Target, an EF-hand domain-containing protein from Naegleria: MKNRSFAPEQVQQFIGAFSQFDTEGDGSIDVRQVGHLMFLIGLTPSEEEVTNIMNEIEQANGDLIQRKRIEEAQMNEEEMEEPTIRMGFIDFLNKLEDFKNIHPEQFVAIESNMSDELQ

Starting minibinder: SSRLTAEELREAVLDYVEENIDDEEAREAIKFWLNQARKYLEEGDESSSYKYLQYAIALIEYFA

Co-folded model of the target and the binder:
Amino acid sequence: MKNRSFAPEQVQQFIGAFSQFDTEGDGSIDVRQVGHLMFLIGLTPSEEEVTNIMNEIEQANGDLIQRKRIEEAQMNEEEMEEPTIRMGFIDFLNKLEDFKNIHPEQFVAIESNMSDELQ
Amino acid sequence: SSRLTAEELREAVLDYVEENIDDEEAREAIKFWLNQARKYLEEGDESSSYKYLQYAIALIEYFA
């Protein structure tokens, strides 16, 4: 099931980039920043590709919110009143795997440049 | 269980990591974030501790 293709050093560098967008300091980012984050890493996703990633995350969060409402106190519902959808690091990493399967050539240059730029 | 101390939970996680993650560099990366989480928890900064624990969990999920 797991589609691992990134070395641990690369994943640590991705955490470094991801953390620059984690303005709340809670291990997540506003999903609307995913395209900017990918550009920071050195990738060039199309507008459609960014939109698809955002839609997939928003759909997953909608299901999770609905499940929590059935099970949990109203406090969780109040926290979700604001329509900001958050993306955790594991979700981002999985989307990078999907993107690499489509555009493997973009990751060849990044492995070299990212190591230099993010150190 | 609900009675595990933070150190007992940490040891259980580390045992899981040793048994299920073959890559030594991956194990070291996970330990780094677990150590960061413990450091901030001991200092009373639960928010930062939670963040670093999320990174450790993500690495465990990805590399296990």

All structures and effects on binding described here come from computation, and none has been measured experimentally.

## Mutant 1: Q54->T/L59->V

Both mutations fall in binder helix 3, where Q54 has no steady partner and L59 rests against target V11 and I15. The mutant comes out far behind the starting sequence in the prediction. Binder T54 also lacks a partner, and V59 only grazes the target. Valine is probably too short for this hydrophobic patch, although the two mutations are not tested separately.

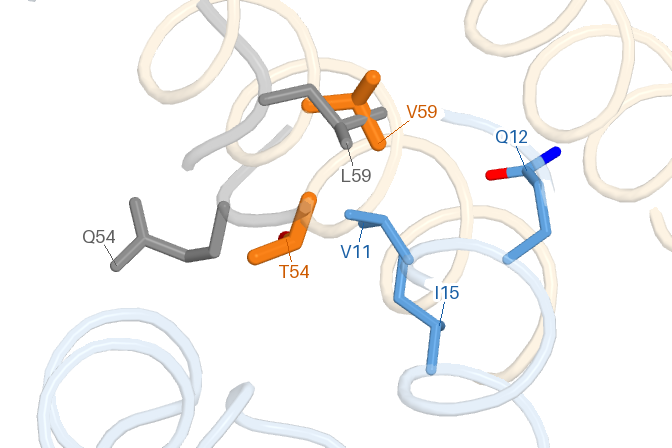
Q54->T/L59->V near target V11, Q12 and I15, with old side chains in gray, new ones in orange and target residues in blue. These views use one predicted model apiece and draw its polar contacts as dashes; the discussion ignores those that don't recur across predictions.

## Mutant 2: A26->V

A26, in binder helix 2, sits against target P8. Valine here is expected to reduce affinity. It keeps only marginal contact with the proline, despite new hydrogen bonds elsewhere, which suggests that a branched side chain fits less comfortably than a methyl group.

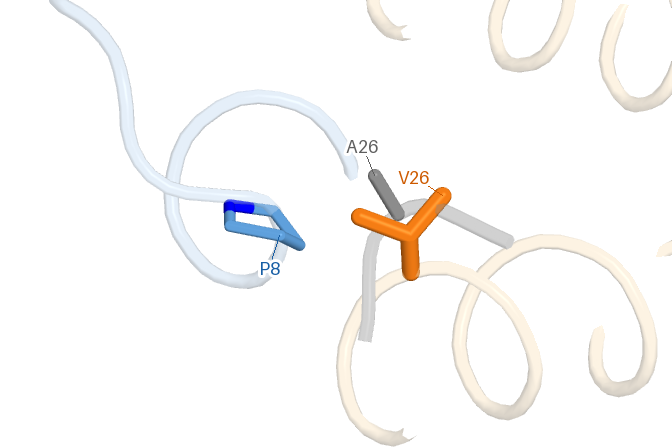
A26->V beside target P8.

## Mutant 3: A58->L

Leucine replaces binder A58, which touches target I90 from helix 3. The result is far inferior by the score. L58 reaches target F89 as well as I90, but binder Y55, E61 and Y62 lose contacts with target F18, I90 and E97, respectively. The added bulk may unsettle its neighbors.

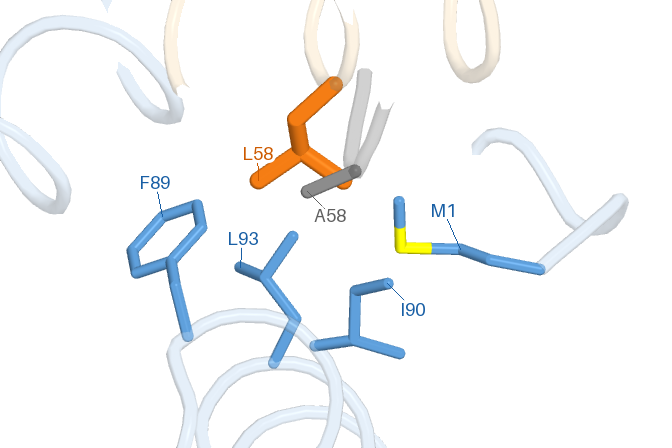
A58->L with target F89, I90 and L93.

## Mutant 4: W33->F

W33, in binder helix 2, lies against target Q12 and I15 and hydrogen-bonds to Q12. With phenylalanine, the design is less likely to bind, by the model. The smaller ring touches both residues but has no NH to donate, so the missing hydrogen bond is a likely cause.

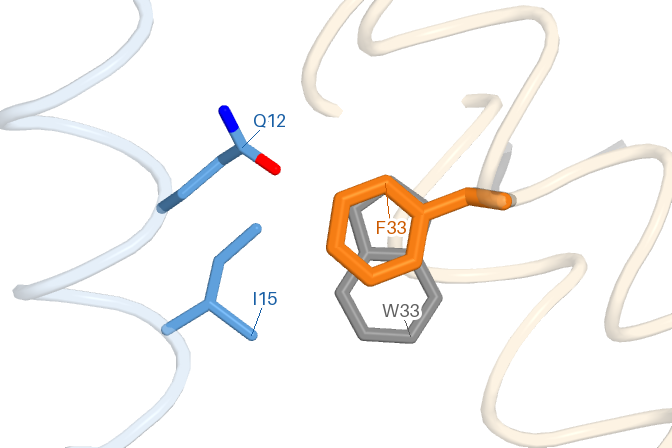
W33->F with target Q12 and I15.

## Mutant 5: F63->Y

This mutation adds a hydroxyl to binder F63, which ends helix 3, covers target P8 and V11, and hydrogen-bonds through its backbone to target R4. It is predicted to destabilize the complex greatly. Y63 only brushes those residues, and binder Y62 loses target V11. A polar tip probably suits this nonpolar surface poorly.

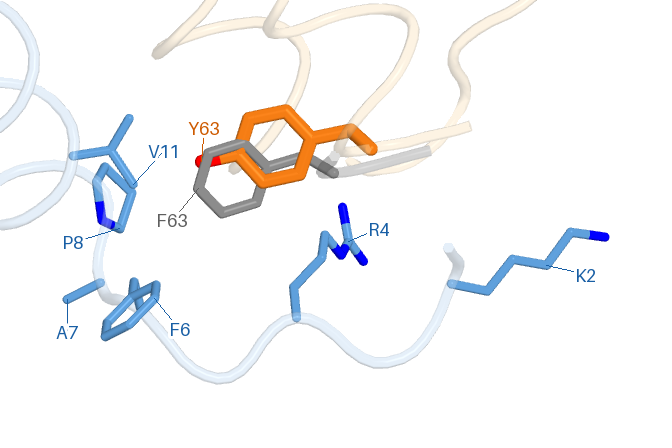
F63->Y with target R4, P8 and V11.

## Mutant 6: A64->V

The binder's terminal A64, in light contact with target K2, becomes valine. The prediction puts this mutant far behind the parent sequence. No reliable binding arrangement emerges, and the faint original contact does not explain so large an effect.

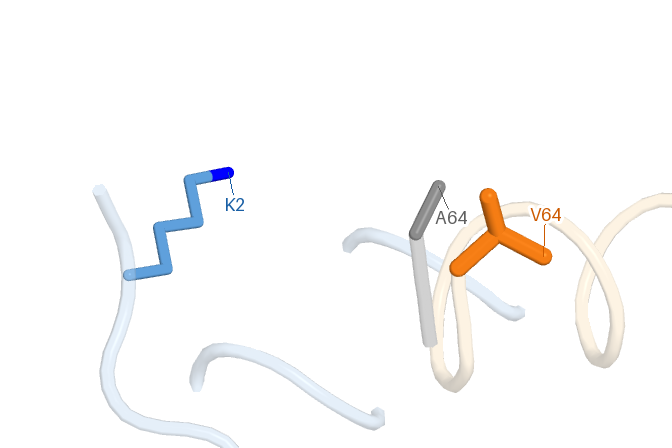
A64->V near target K2.

## Mutant 7: S47->F/A58->L

In binder helix 3, S47 grazes target G25 and A58 touches target I90. Together, the mutations are expected to enhance affinity, and this mutant becomes the parent sequence. F47 lies against target loop residues E24 and G25, while L58 makes only light contacts. Binder K51 gains hydrogen bonds to the target backbone at S19 and D22. Since A58->L alone fares badly, the benefit probably comes from F47, whose broad ring may anchor the helix on the loop.

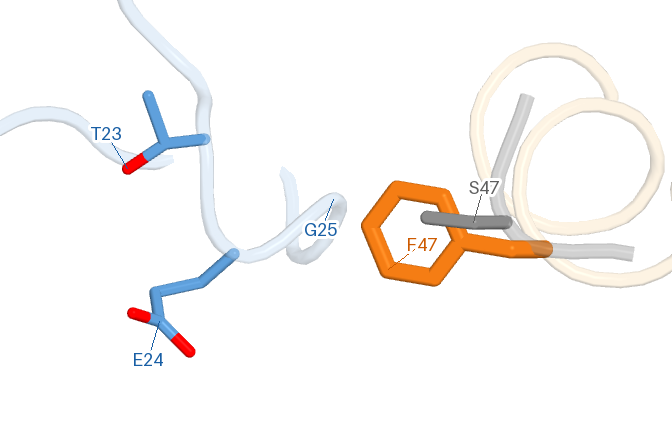
S47->F with target T23, E24 and G25, with the old binder superimposed on the new pose.

## Mutant 8: K51->H

Histidine replaces binder K51, which touches target S19, D22 and G25 and hydrogen-bonds to the backbone of the first two. By the model, binding becomes far less likely. The mutant cannot be placed with confidence, possibly because histidine lacks the reach and steady positive charge that suit lysine to this acidic loop.

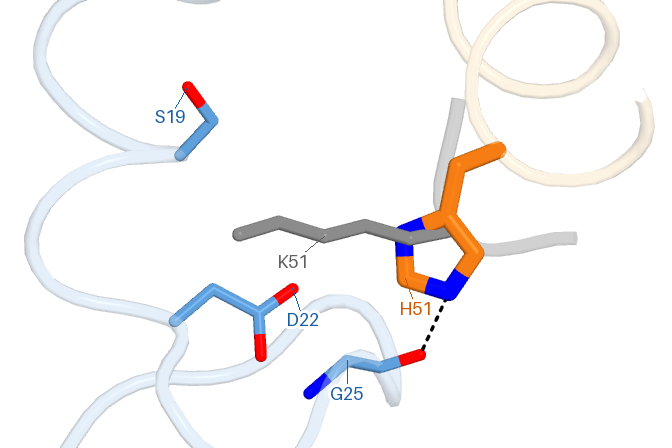
K51->H with target S19, D22 and G25.

## Mutant 9: E7->A/A26->V

E7, in binder helix 1, has no steady target contact, whereas binder A26 meets target P8. The pair is inferior to the parent sequence by the score. Binder position 7 stays uninvolved, V26 scarcely meets the proline, and F63 loses its backbone hydrogen bond to target R4. The resemblance to mutant 2 points to valine as the cause.

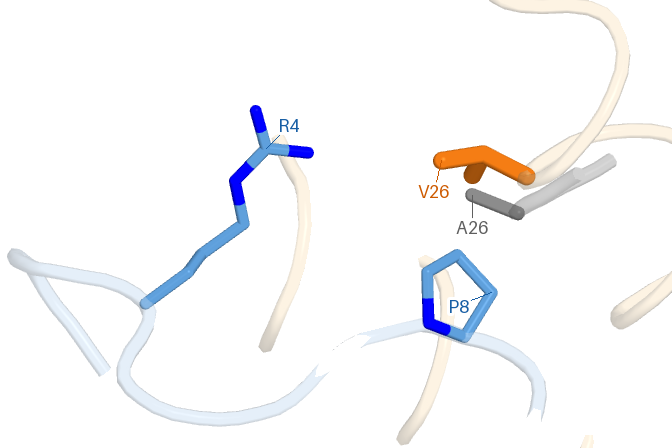
A26->V with target R4 and P8.

## Mutant 10: W33->F

In the current parent sequence, W33 touches target G16 as well as Q12 and I15, and still hydrogen-bonds to Q12. Phenylalanine is expected to reduce affinity sharply. No dependable pose is found. The penalty exceeds that in mutant 4, so this background may rely more on the indole's size and hydrogen bond.

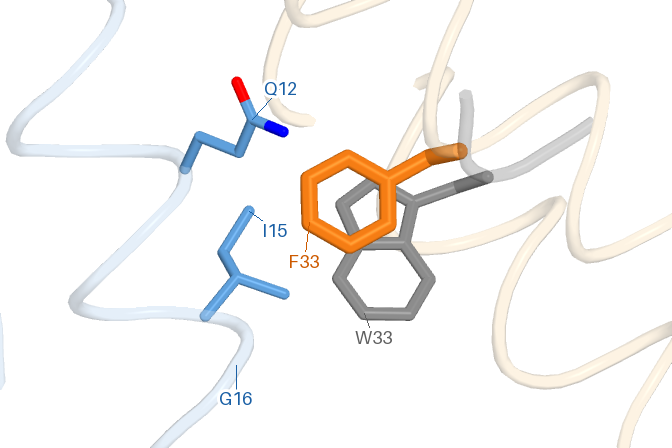
W33->F with target Q12, I15 and G16.

## Mutant 11: E25->R/Q54->H

E25, in binder helix 2, rests on target P8 near the like-charged target E9. Binder Q54 now touches target D26 and hydrogen-bonds to the backbone of G25. The mutant is predicted to destabilize the complex severely. R25 forms a salt bridge with target E9, but H54 loses the hydrogen bond and only skims the loop. That loss may outweigh the charge pairing, though neither mutation is isolated.

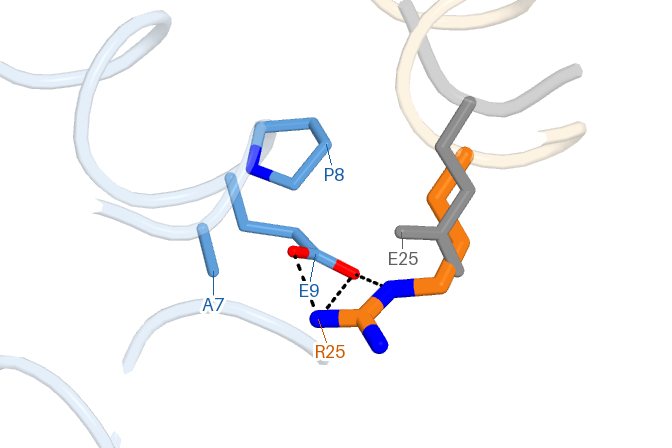
E25->R with target A7, P8 and E9.

## Mutant 12: E25->A/W33->F

These mutations remove the binder carboxylate beside target P8 and E9 and shrink the ring that covers target Q12, I15 and G16. The combination falls far behind in the prediction. Its placement is uncertain, as with W33->F alone, which could account for the whole effect.

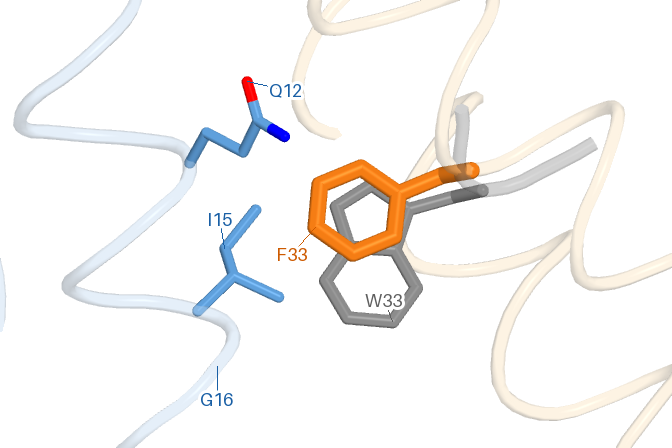
W33->F in the double mutant, with target Q12, I15 and G16.

## Mutant 13: F32->T/Y62->W

Binder F32, in helix 2, brushes target Q12, while binder Y62, in helix 3, nestles among target R4, V11, I90 and L93. By the score, the mutant is far inferior. It yields no trustworthy pose. Tryptophan may overfill the site, or threonine may weaken helix 2, and the two effects cannot be separated.

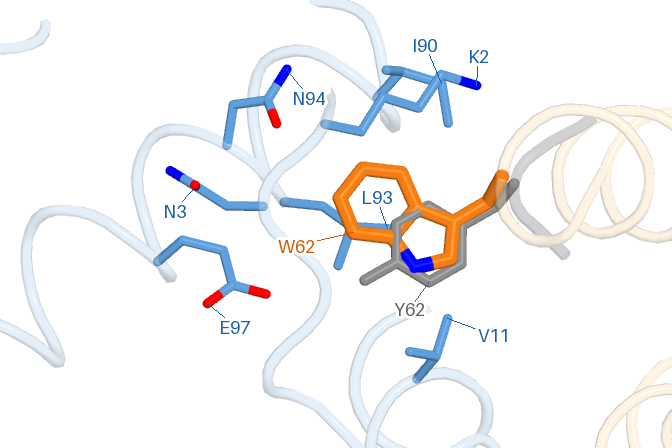
Y62->W with target V11, I90, L93 and nearby residues.

## Mutant 14: A29->V

A29, in binder helix 2, only just reaches target Q12. Valine is predicted to stabilize the complex and is carried into the parent sequence. V29 sits against both P8 and Q12 of the target, so its extra methyl groups probably fill a gap without disturbing other contacts.

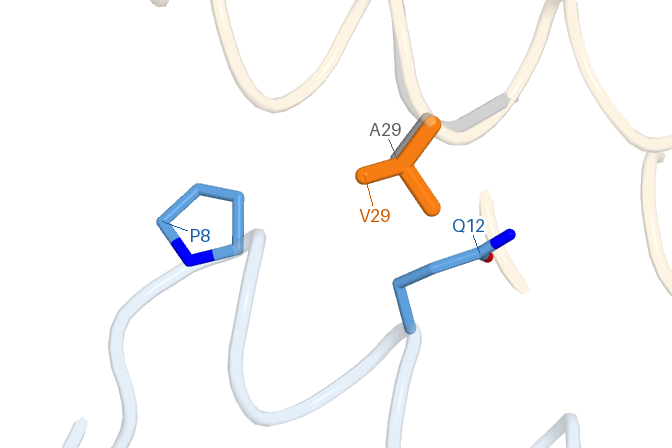
A29->V with target P8 and Q12.

## Mutant 15: Y52->L/L59->A

In binder helix 3, Y52 grazes target S19 and L59 lies against target I15. The double mutant is much less likely to bind, by the model. L52 has no steady partner, A59 hardly reaches the isoleucine, and binder W33 loses its hydrogen bond to target Q12. As in mutant 1, shortening L59 is a plausible cause, but again it is not the only change.

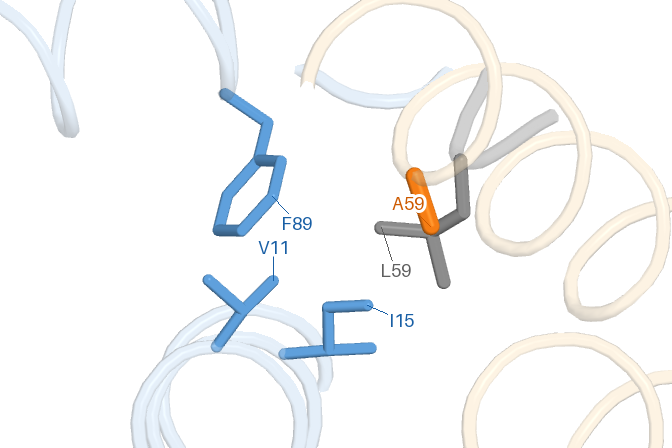
L59->A with target V11, I15 and F89.

## Mutant 16: E25->A

Alanine replaces binder E25, which contacts target P8 close to the negative charge of E9. The mutant comes out about level in the prediction, and the parent sequence is retained. A25 still touches the proline, while binder F63 loses contact with target R4. The neighboring like charges apparently cost little.

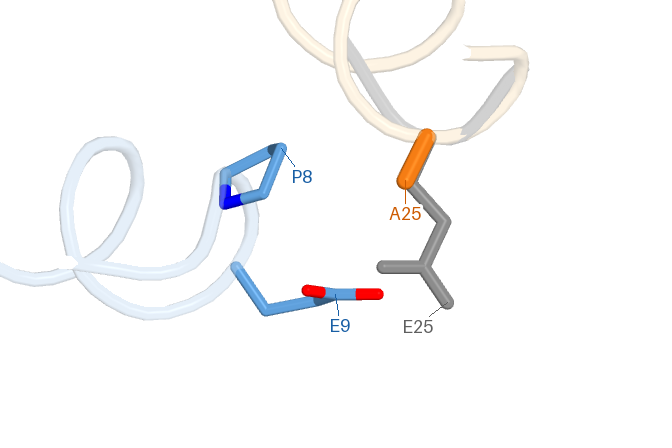
E25->A with target P8 and E9.

## Mutant 17: Y55->I/L58->Y

Binder Y55 spans target I15, S19 and D22 and hydrogen-bonds to D22, while binder L58 rests on target F89 and I90. These mutations are expected to reduce affinity greatly. The pose shifts: I55 meets target F89, Y58 touches target I90 and hydrogen-bonds to N94, and binder F47 leaves the target loop. Either losing the tyrosine at 55 or adding bulk at 58 could drive the movement.

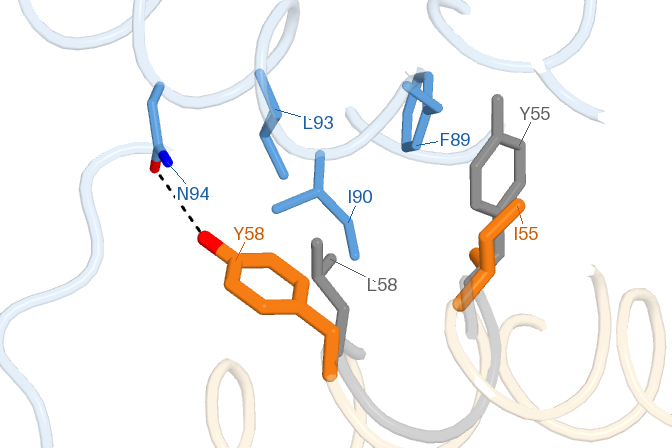
Y55->I/L58->Y with target F89, I90, L93 and N94, with the old binder superimposed on the new pose.

## Mutant 18: E25->A/A26->V

Binder E25 and A26 both contact target P8. Mutating them together leaves the design far behind the parent sequence in the prediction. V26 holds against the proline this time, but A25 only skims it, and binder W33 loses its hydrogen bond to target Q12. Because E25->A alone is about neutral, valine is the likelier cause, perhaps by displacing helix 2.

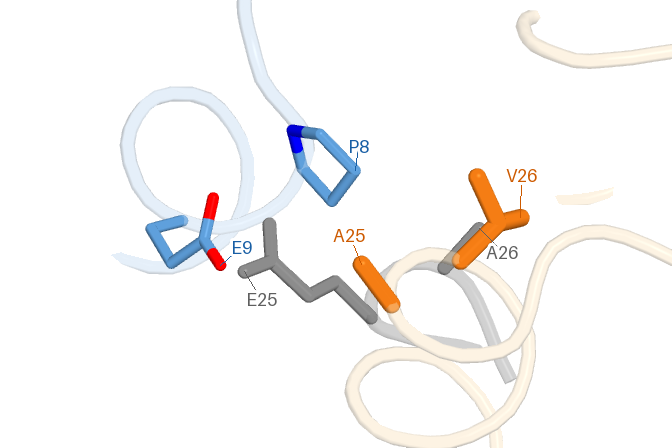
E25->A/A26->V with target P8 and E9.

## Final design and interface preferences

The best design is mutant 14, which carries A29->V/S47->F/A58->L and comes out far ahead of the starting sequence in the prediction, with a confidently modelled interface.

Final sequence: SSRLTAEELREAVLDYVEENIDDEEAREVIKFWLNQARKYLEEGDEFSSYKYLQYAILLIEYFA

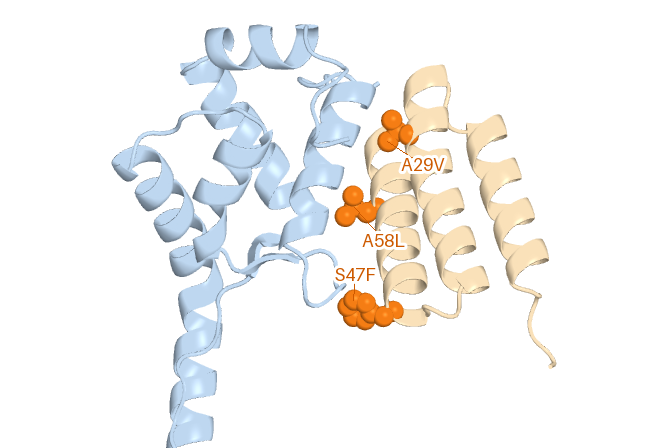
The final complex, with the target in pale blue, the binder in pale orange and side chains that differ from the start as orange spheres.

The predictions favor a binder whose helices 2 and 3 closely fit the target helix bearing P8, V11, Q12 and I15. On the binder, this means a small alanine at 26, a somewhat larger valine at 29, and tryptophan at 33 to combine coverage with a hydrogen bond to target Q12. Binder L59, Y62 and F63 extend this largely hydrophobic face, with Y62 and L58 reaching the target patch around I90, although L58 has no demonstrated benefit of its own.

At the target's acidic D22–G27 loop, the predictions favor an aromatic ring at binder position 47 and side chains able to donate hydrogen bonds: K51 and Q54 to the target backbone, and Y55 to target D22.

They disfavor valine at binder positions 26 and 64, phenylalanine at 33, histidine at 51 and a hydroxyl on the ring at 63. Double mutants also argue, less directly, against shortening L59 or replacing Q54, Y55 or Y62. Removing the charge at binder position 25 brings no predicted gain, which suggests that close fit and preserved hydrogen bonds matter more here than relieving that repulsion.